A binder for this site on 4a-hydroxytetrahydrobiopterin dehydratase from Rhodobacterales had to contend with mixed chemistry: helices that set hydrophobic side chains next to charges of both signs, bordered by loops near the target's N-terminus. Variants of a nanobody were ranked against this surface, each compared with the parent sequence, meaning the best design up to that point. All structures and binding outcomes came from computed models of the complex, and none was measured.

Target sequence: MTTTRCGHDTPTLSRSEAKAFMAARLPDWILSENGQSIERRFDVKGFAKAVYLCNLATYLADKSGHHPDLQLGWGYFSIRYTTHDADNGAGGLSVVDLHAAETFDQAIA

Starting nanobody, numbered sequentially along the chain: QLQLVESGGGLVQAGGSMRLSCAASRNIADDYLGWHRQAPGKQRELVAKIFVDVPEYADSVKGRFTISRDNTKNTVYLQMNSLKVEDTAVYYCAAHSRDEDRLYWGQGTQVTVSS

Predicted complex (target, then binder):
């Protein structure tokens, strides 16, 4: 009975809200300059390790229903979370992004 | 699944005070929580929100309303002081779940401010 009209009503986090959470729980992640996304870059050996991180991110994304942007190449993997539908479609950072990032960190620990 | 149940609404005279409570079915410490209201003939509007104990208020209630929470009781509160007839509305508790991109809503509690 709690289902609502979702989408445009998804709230966004202010920069100060995001930074407070990240300082305590996501120290390896970087908040974008516009405050709308968070990103972590990994320097890895070779290409296979980057692909392993990409596959892990894919599994976690499909399990949760919240999908990051991923980039990889020889020697690196980068993962970025944002919520495109937040703030009436303008986009932004939401609590789901923070939780997804925390879950990813826990999975690679 | 997150269930939210509001309580504490009713009839109050202008200038009076009232405290609304919203009981959650699970721990809500990391969720984005808020109170919204909908007056007759108007769109539902945000009244107050809180994330990681940082509150924010609509201009129309700033200084009169206080949002707070007790994570040990899984409850969020709205203390409403200096009530005005214009505050008459159905008040809804809302949470953006940390686990999914979804807003959960309570069924609402009526607040009626008489002059």
């Amino acid at each position: 009975m709690t289902t609502t009209r979702c989408g445009h009503d998804t709230p966004t986090l202010s920069r100060s809200e995001a930074k407070a959470f990240m300082a305590a729980r996501l120290p390896d992640w970087i908040l974008s300059e516009n405050g709308q996304s968070i990103e972590r870059r990994f320097d890895v050996k070779g290409f296979a390790k980057a692909v392993y991180l990409c596959n892990l991110a894919t599994y976690l994304a499909d399990k949760s229903g919240h999908h990051p942007d991923l980039q990889l190449g020889w020697g690196y993997f980068s993962i970025r979370y944002t919520t495109h539908d937040a703030d009436n479609g303008a986009g932004g950072l939401s609590v789901v992004d923070l939780h997804a990032a925390e879950t990813f960190d826990q999975a690679i620990a | 699944q997150l269930q939210l149940v509001e309580s504490g609404g009713g009839l109050v005279q202008a200038g009076g005070s009232m405290r609304l409570s919203c009981a959650a079915s699970r721990n809500i410490a990391d969720d984005y929580l808020g109170w919204h209201r909908q007056a007759p003939g108007k769109q539902r509007e945000l009244v107050a929100k809180i994330f990681v104990d940082v509150p924010e208020y609509a201009d129309s209630v700033k200084g009169r309303f206080t949002i707070s929470r007790d994570n040990t009781k899984n409850t969020v509160y709205l203390q409403m002081n200096s009530l005005k007839v214009e505050d008459t509305a159905v008040y809804y508790c809302a949470a953006h779940s940390r686990d999914e991109d979804r807003l959960y809503w309570g069924q609402g509690t009526q607040v009626t401010v008489s002059s």

Tyr32→Glu changed a CDR1 residue that lay against target Pro11, Leu13 and Val95 and hydrogen-bonded to the Thr12 backbone. The change probably impaired binding. The variant could not be placed reliably on the target, plausibly because a carboxylate could neither cover that nonpolar patch nor donate a hydrogen bond as tyrosine could.

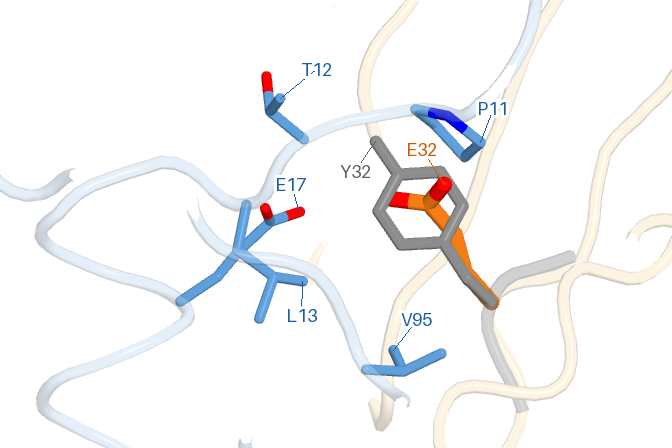
Tyr32→Glu is overlaid on the parent pose, with the old side chain gray, the new one orange and target residues, including Pro11, Leu13 and Val95, blue. Each close-up shows one of several predicted models, with close polar atoms joined by dashes; some don't hold up in repeat predictions, and the text doesn't count them.

Asp30→Gln + Phe51→Asn replaced a CDR1 aspartate salt-bridged to target Arg25 and a CDR2 ring nestled among target Leu13, Glu17, Phe21, Val95 and Leu98. The result was probably a worse binder. No dependable complex emerged. A small amide seemed ill suited to the ring's largely hydrophobic surroundings, although the effects of the two changes could not be separated.

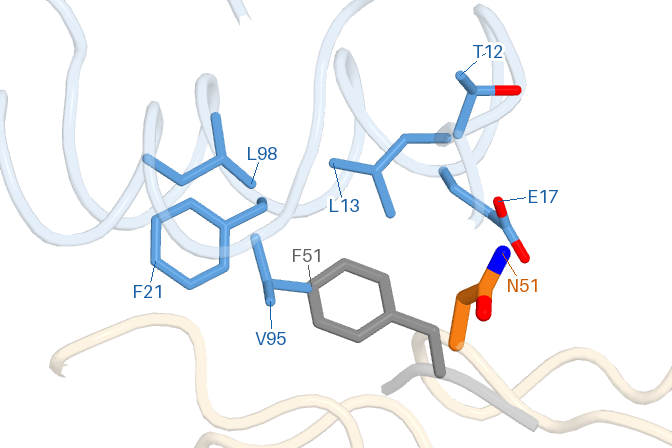
Phe51→Asn is overlaid on the parent pose among target Leu13, Glu17, Phe21, Val95 and Leu98.

For Asp101→Asn, at a CDR3 residue that hydrogen-bonded to target Thr10, the predicted verdict on binding was unfavorable. The binding geometry became uncertain. Since asparagine is close to aspartate in size, the charge or the second acceptor oxygen may have mattered.

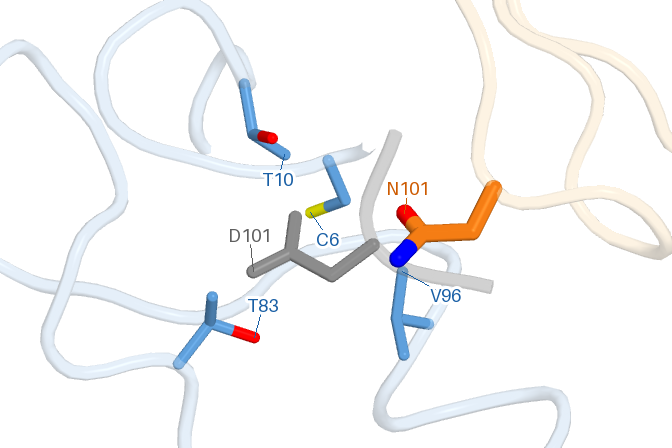
Asp101→Asn is shown with target Cys6, Thr10 and Val96.

Glu100→Ile altered a CDR3 residue that only grazed target Val96. This variant was expected to roughly equal the parent sequence in binding and was not kept. The isoleucine found no consistent partner, although binder Lys49 gained a salt bridge to target Glu17. Position 100 apparently contributed little with either side chain.

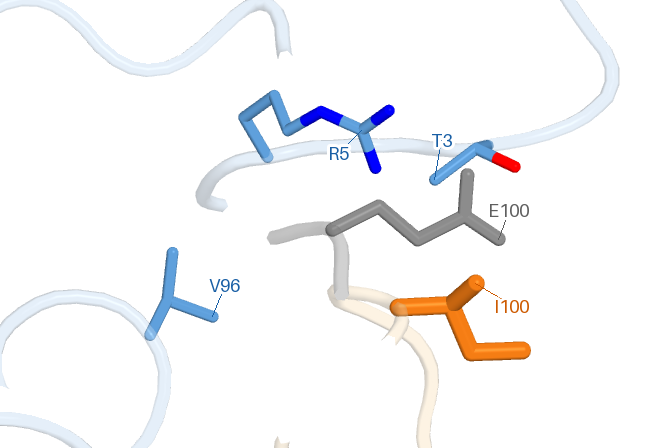
Glu100→Ile is shown with target Thr3, Arg5 and Val96.

Arg98→Phe replaced a CDR3 arginine that rested against target His99. Predicted affinity was far higher, and the variant became the parent sequence. The ring touched target Phe21, Leu98 and His99, while its backbone hydrogen-bonded to that histidine. Elsewhere, binder Val52 reached target Ala20 and binder Lys49 paired with target Glu17. The likely benefit was burial of more of the hydrophobic patch already partly covered by binder Phe51.

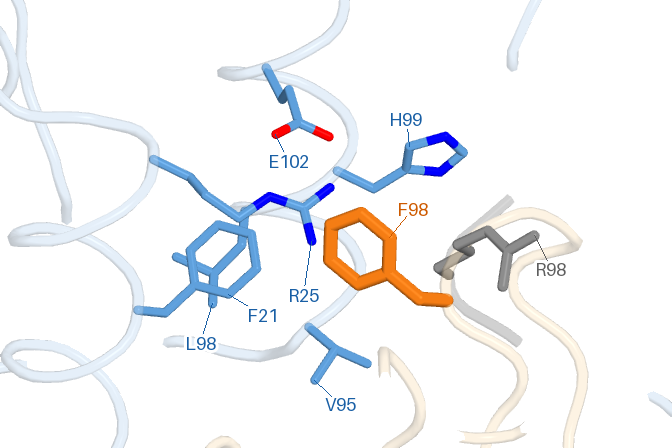
Arg98→Phe is shown with target Phe21, Leu98 and His99.

Phe51→Arg, at the CDR2 ring contacting target Leu13, Glu17, Phe21, Val95 and Leu98, was expected to weaken binding greatly. Modelling gave no trustworthy arrangement of the chains. Any attraction to target Glu17 was presumably outweighed by the cost of putting a charge among nonpolar side chains.

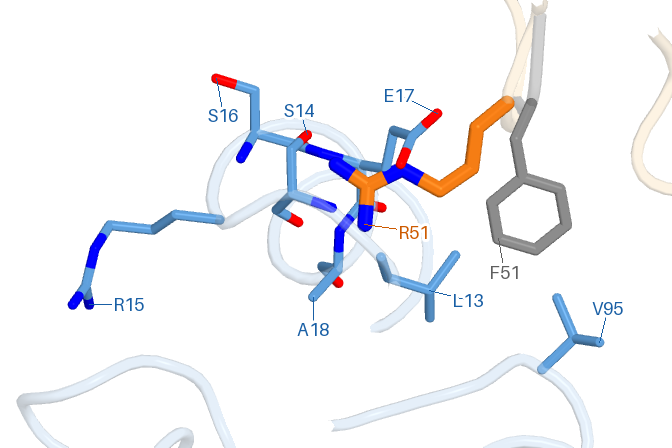
Phe51→Arg is overlaid on the parent pose near target Leu13, Glu17 and Val95.

Phe98→Ile exchanged the CDR3 ring lying on target Phe21, Leu98 and His99 for a branched aliphatic group. This probably impaired binding severely, and the nanobody's placement was left in doubt. Hydrophobicity alone seemed insufficient here, with the shorter isoleucine perhaps lacking the reach and flat face of a ring.

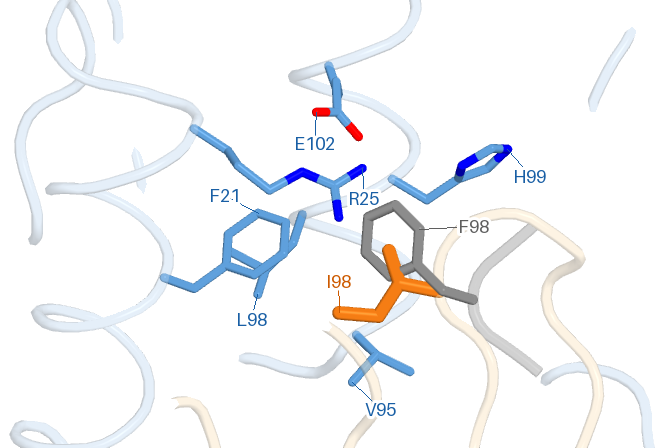
Phe98→Ile is shown with target Phe21, Leu98 and His99.

Tyr104→Ala trimmed a CDR3 side chain that leaned on target Thr2. The variant was probably a poorer binder. Alanine made no lasting contact, and binder Tyr32 lost its packing against target Leu13 and Val95, although binder His96 regained contact with target Pro11. Tyr104 may therefore have supported the interface beyond its own small footprint.

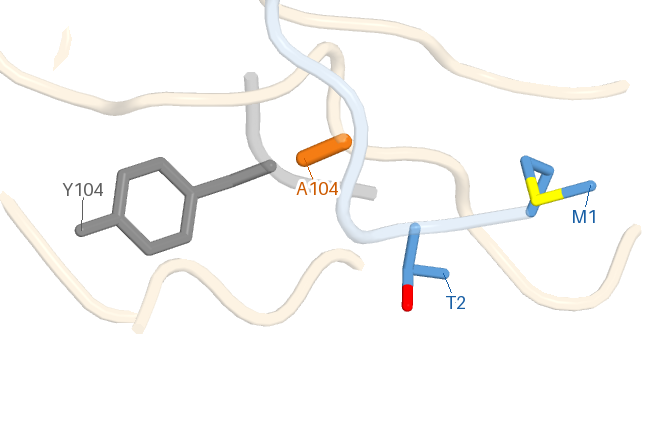
Tyr104→Ala is shown with target Met1 and Thr2.

With Tyr104→Val, the same neighbor of target Thr2 became a branched nonpolar residue. The computed verdict was unfavorable. Valine also failed to hold the target, and the nanobody shifted, bringing its Lys49 to the target Thr12 backbone and its His96 and Leu103 onto target Pro11. Binder Tyr32 lost the same packing as before, suggesting that neither smaller residue could supply the support of the ring.

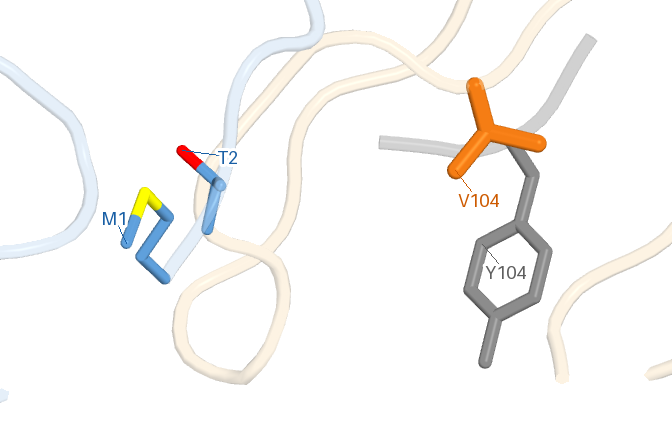
Tyr104→Val is shown with target Met1 and Thr2.

Asp30→Tyr put an aromatic ring in place of the CDR1 carboxylate paired with target Arg25. The variant was expected to fall far short of the parent sequence in binding. No well-defined complex was obtained. In this sequence context, the ring apparently did not make up for the salt bridge.

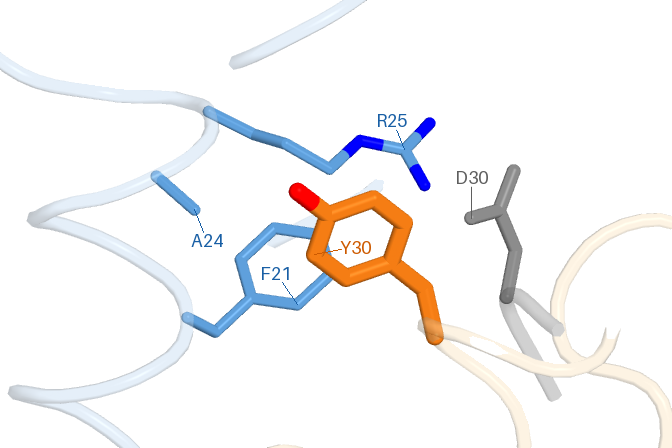
Asp30→Tyr is shown with target Phe21, Ala24 and Arg25.

Phe51→Met + Asp101→Glu changed the CDR2 ring on the hydrophobic patch and a CDR3 aspartate that, in this parent, touched target Arg5, Val96 and His99 and hydrogen-bonded to the histidine. Predicted affinity was far lower, with no reliable structure to inspect. Hydrophobicity and charge were both preserved, so shape or length probably mattered at one or both positions.

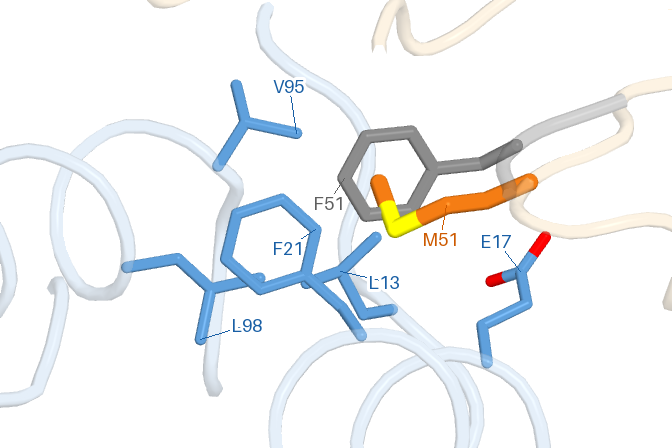
Phe51→Met is shown with target Leu13, Glu17, Phe21, Val95 and Leu98.

His96→Tyr + Phe98→Met altered two CDR3 residues, the first touching target Val95 and the second target Phe21, Leu98 and His99. The pair was expected to weaken binding. Tyrosine added contacts with target Thr10 and Pro11, and methionine kept the ring's packing partners while adding target Val95. However, binder positions 98 and 101 lost their hydrogen bonds to target His99, and binder Lys49 lost its salt bridge. These losses may have outweighed the broader packing, though neither change could be blamed alone.

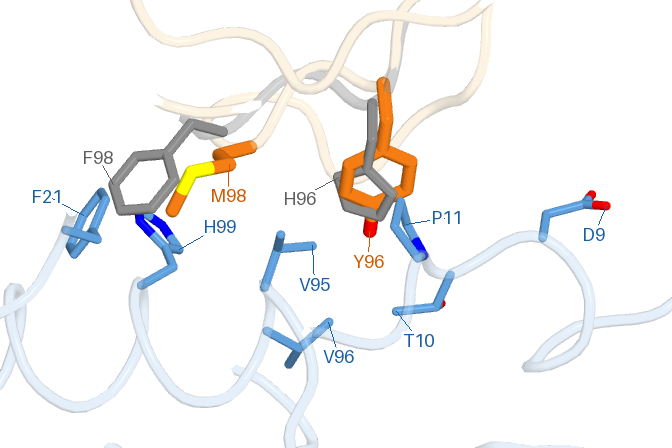
His96→Tyr + Phe98→Met is shown with target Thr10, Pro11, Phe21, Val95 and His99.

Asp30→Trp replaced the salt-bridge partner of target Arg25 with the largest aromatic side chain. It probably impaired binding greatly. The prediction did not settle on a binding mode, perhaps because the ion pair was gone and this parent could not seat the bulky indole in a compensating position.

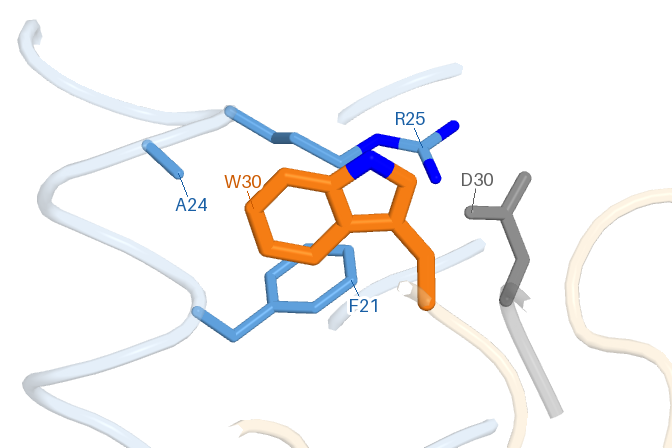
Asp30→Trp is shown with target Phe21, Ala24 and Arg25.

Val52→Asp + Glu56→Tyr changed CDR2, where the valine touched target Ala20 and Phe21, and the glutamate hydrogen-bonded to target Ser14 while lying against the like-charged target Glu17. This was probably a far worse binder, and its position on the target was unresolved. A carboxylate beside nonpolar residues may have cost more than relieving the repulsion gained, but the tyrosine could also have been responsible.

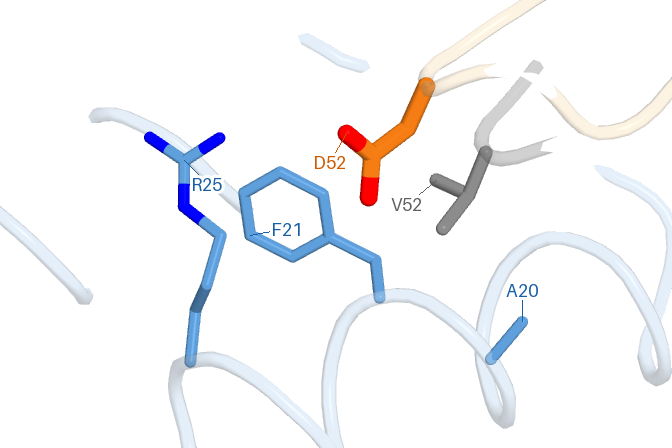
Val52→Asp is shown with target Ala20, Phe21 and Arg25.

Phe98→Tyr + Asp99→Thr added a hydroxyl to the ring on target Phe21, Leu98 and His99, and replaced a CDR3 neighbor that only brushed that histidine. The predicted verdict was favorable, and both changes entered the parent sequence. Tyrosine retained the packing and gained hydrogen bonds to target Glu102 and the target Leu98 backbone, while threonine remained marginal. Binder Asp101 and Leu103 also formed main-chain hydrogen bonds with target Cys6 and Thr4, respectively. The hydroxyl offered a plausible explanation, but its effect was not isolated.

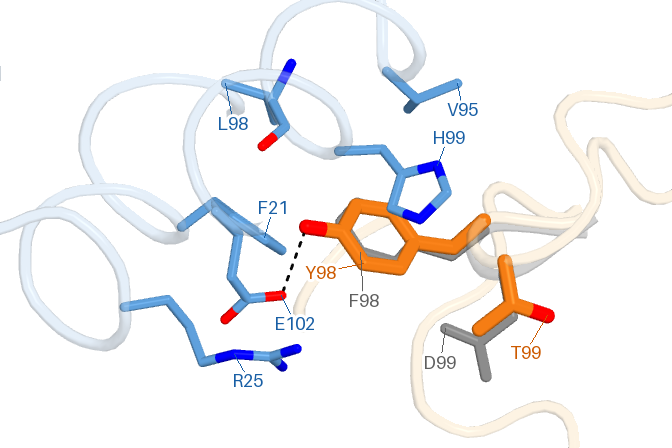
Phe98→Tyr + Asp99→Thr is shown with target Phe21, Leu98, His99 and Glu102.

Asp30→Tyr was made in this parent, where the aspartate still paired with target Arg25. The variant was expected to far surpass the parent sequence in binding and was carried forward. The nanobody shifted, with its Tyr30 lying across target Phe21, Ala24 and Arg25. Target Glu17 lost its salt bridge to binder Lys49 and gained a hydrogen bond from binder Tyr32. The same change had fared very poorly before Tyr98 and Thr99 were present, which suggested that one or both enabled a pose in which the ring could cover the helix.

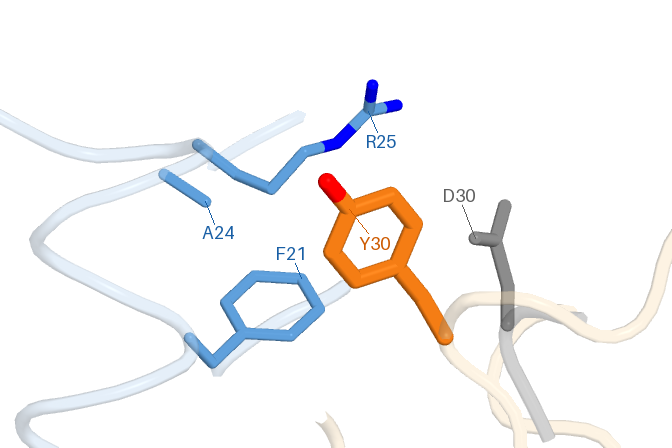
Asp30→Tyr is shown beside target Phe21, Ala24 and Arg25.

Asp101→Ser shortened the CDR3 residue that now hydrogen-bonded to target Thr10 and rested on target Val96. Computed affinity was far lower. Serine only skimmed target Thr4, Arg5 and Val96, and the hydrogen bond disappeared. Together with the asparagine and glutamate variants, this was consistent with a need for both the charge and the length of aspartate.

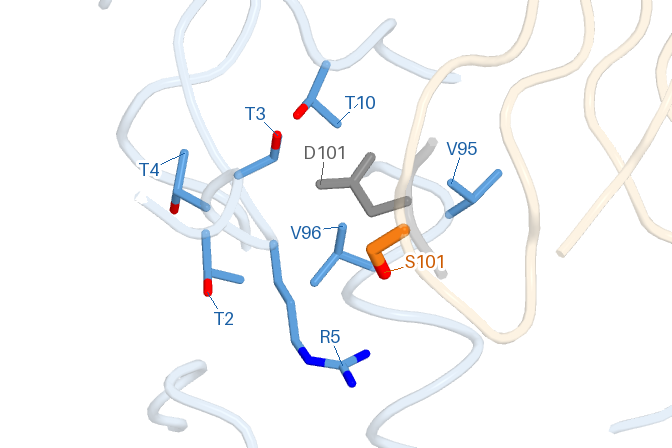
Asp101→Ser is shown with target Thr4, Arg5, Thr10 and Val96.

Tyr30→Val + His96→Leu replaced the ring on target Phe21, Ala24 and Arg25 and a histidine in light contact with target Thr10, Pro11 and Val95. The combination was expected to weaken binding greatly. In a shifted pose, valine scarcely reached target Arg25, leucine packed against target Cys6, Pro11 and Val95, and binder Tyr32 let go of target Glu17. Uncovering the helix was a likely cost, although the leucine may have contributed.

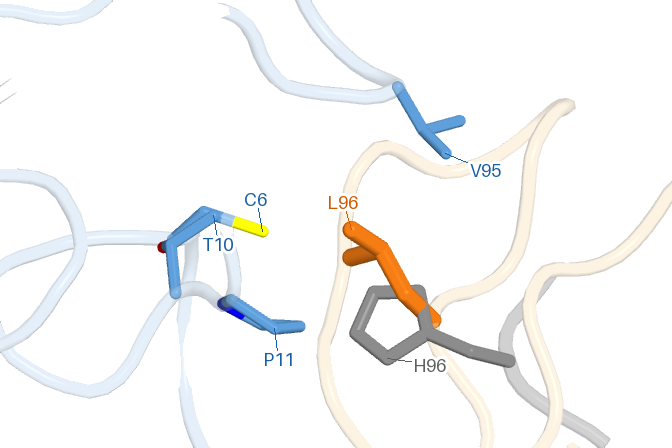
His96→Leu is shown with target Cys6, Thr10, Pro11 and Val95.

The best design overall carried Asp30→Tyr + Arg98→Tyr + Asp99→Thr. Its interface was modelled with confidence, and it was predicted to bind far better than the starting nanobody.

Final sequence: QLQLVESGGGLVQAGGSMRLSCAASRNIAYDYLGWHRQAPGKQRELVAKIFVDVPEYADSVKGRFTISRDNTKNTVYLQMNSLKVEDTAVYYCAAHSYTEDRLYWGQGTQVTVSS

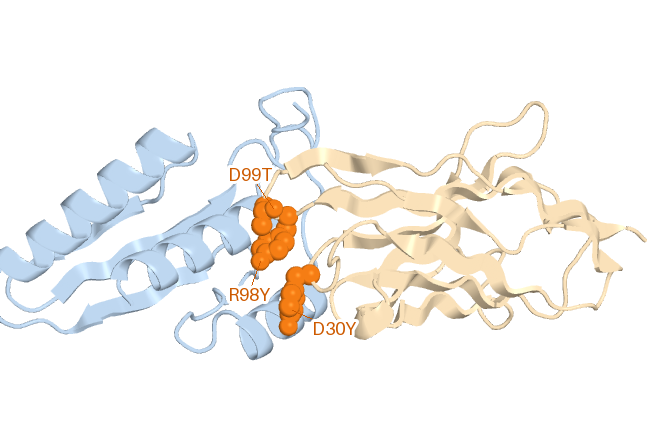
The final complex is shown with the target pale blue, the binder pale orange and the side chains that differ from the start as orange spheres.

Overall, the predictions favored aromatic side chains at binder positions 30, 51 and 98, gathered around target Phe21. Phenylalanine suited position 51, while position 98 did best as a tyrosine hydrogen-bonded to target Glu102, accompanied by binder Thr99. Tyrosine at position 30 was favored only with that pair in place; in the earlier parent, the salt-bridging aspartate beat both tyrosine and tryptophan. Around this core, the models favored keeping binder Tyr32 against target Leu13 and Glu17, binder Asp101 bonded to target Thr10, a ring at binder position 104 and, less certainly, the nonpolar binder Val52. They disfavored charge or polarity in place of the binder's Phe51, a carboxylate at 32, aliphatic substitutes for its interface rings, and even conservative replacements of its Asp101.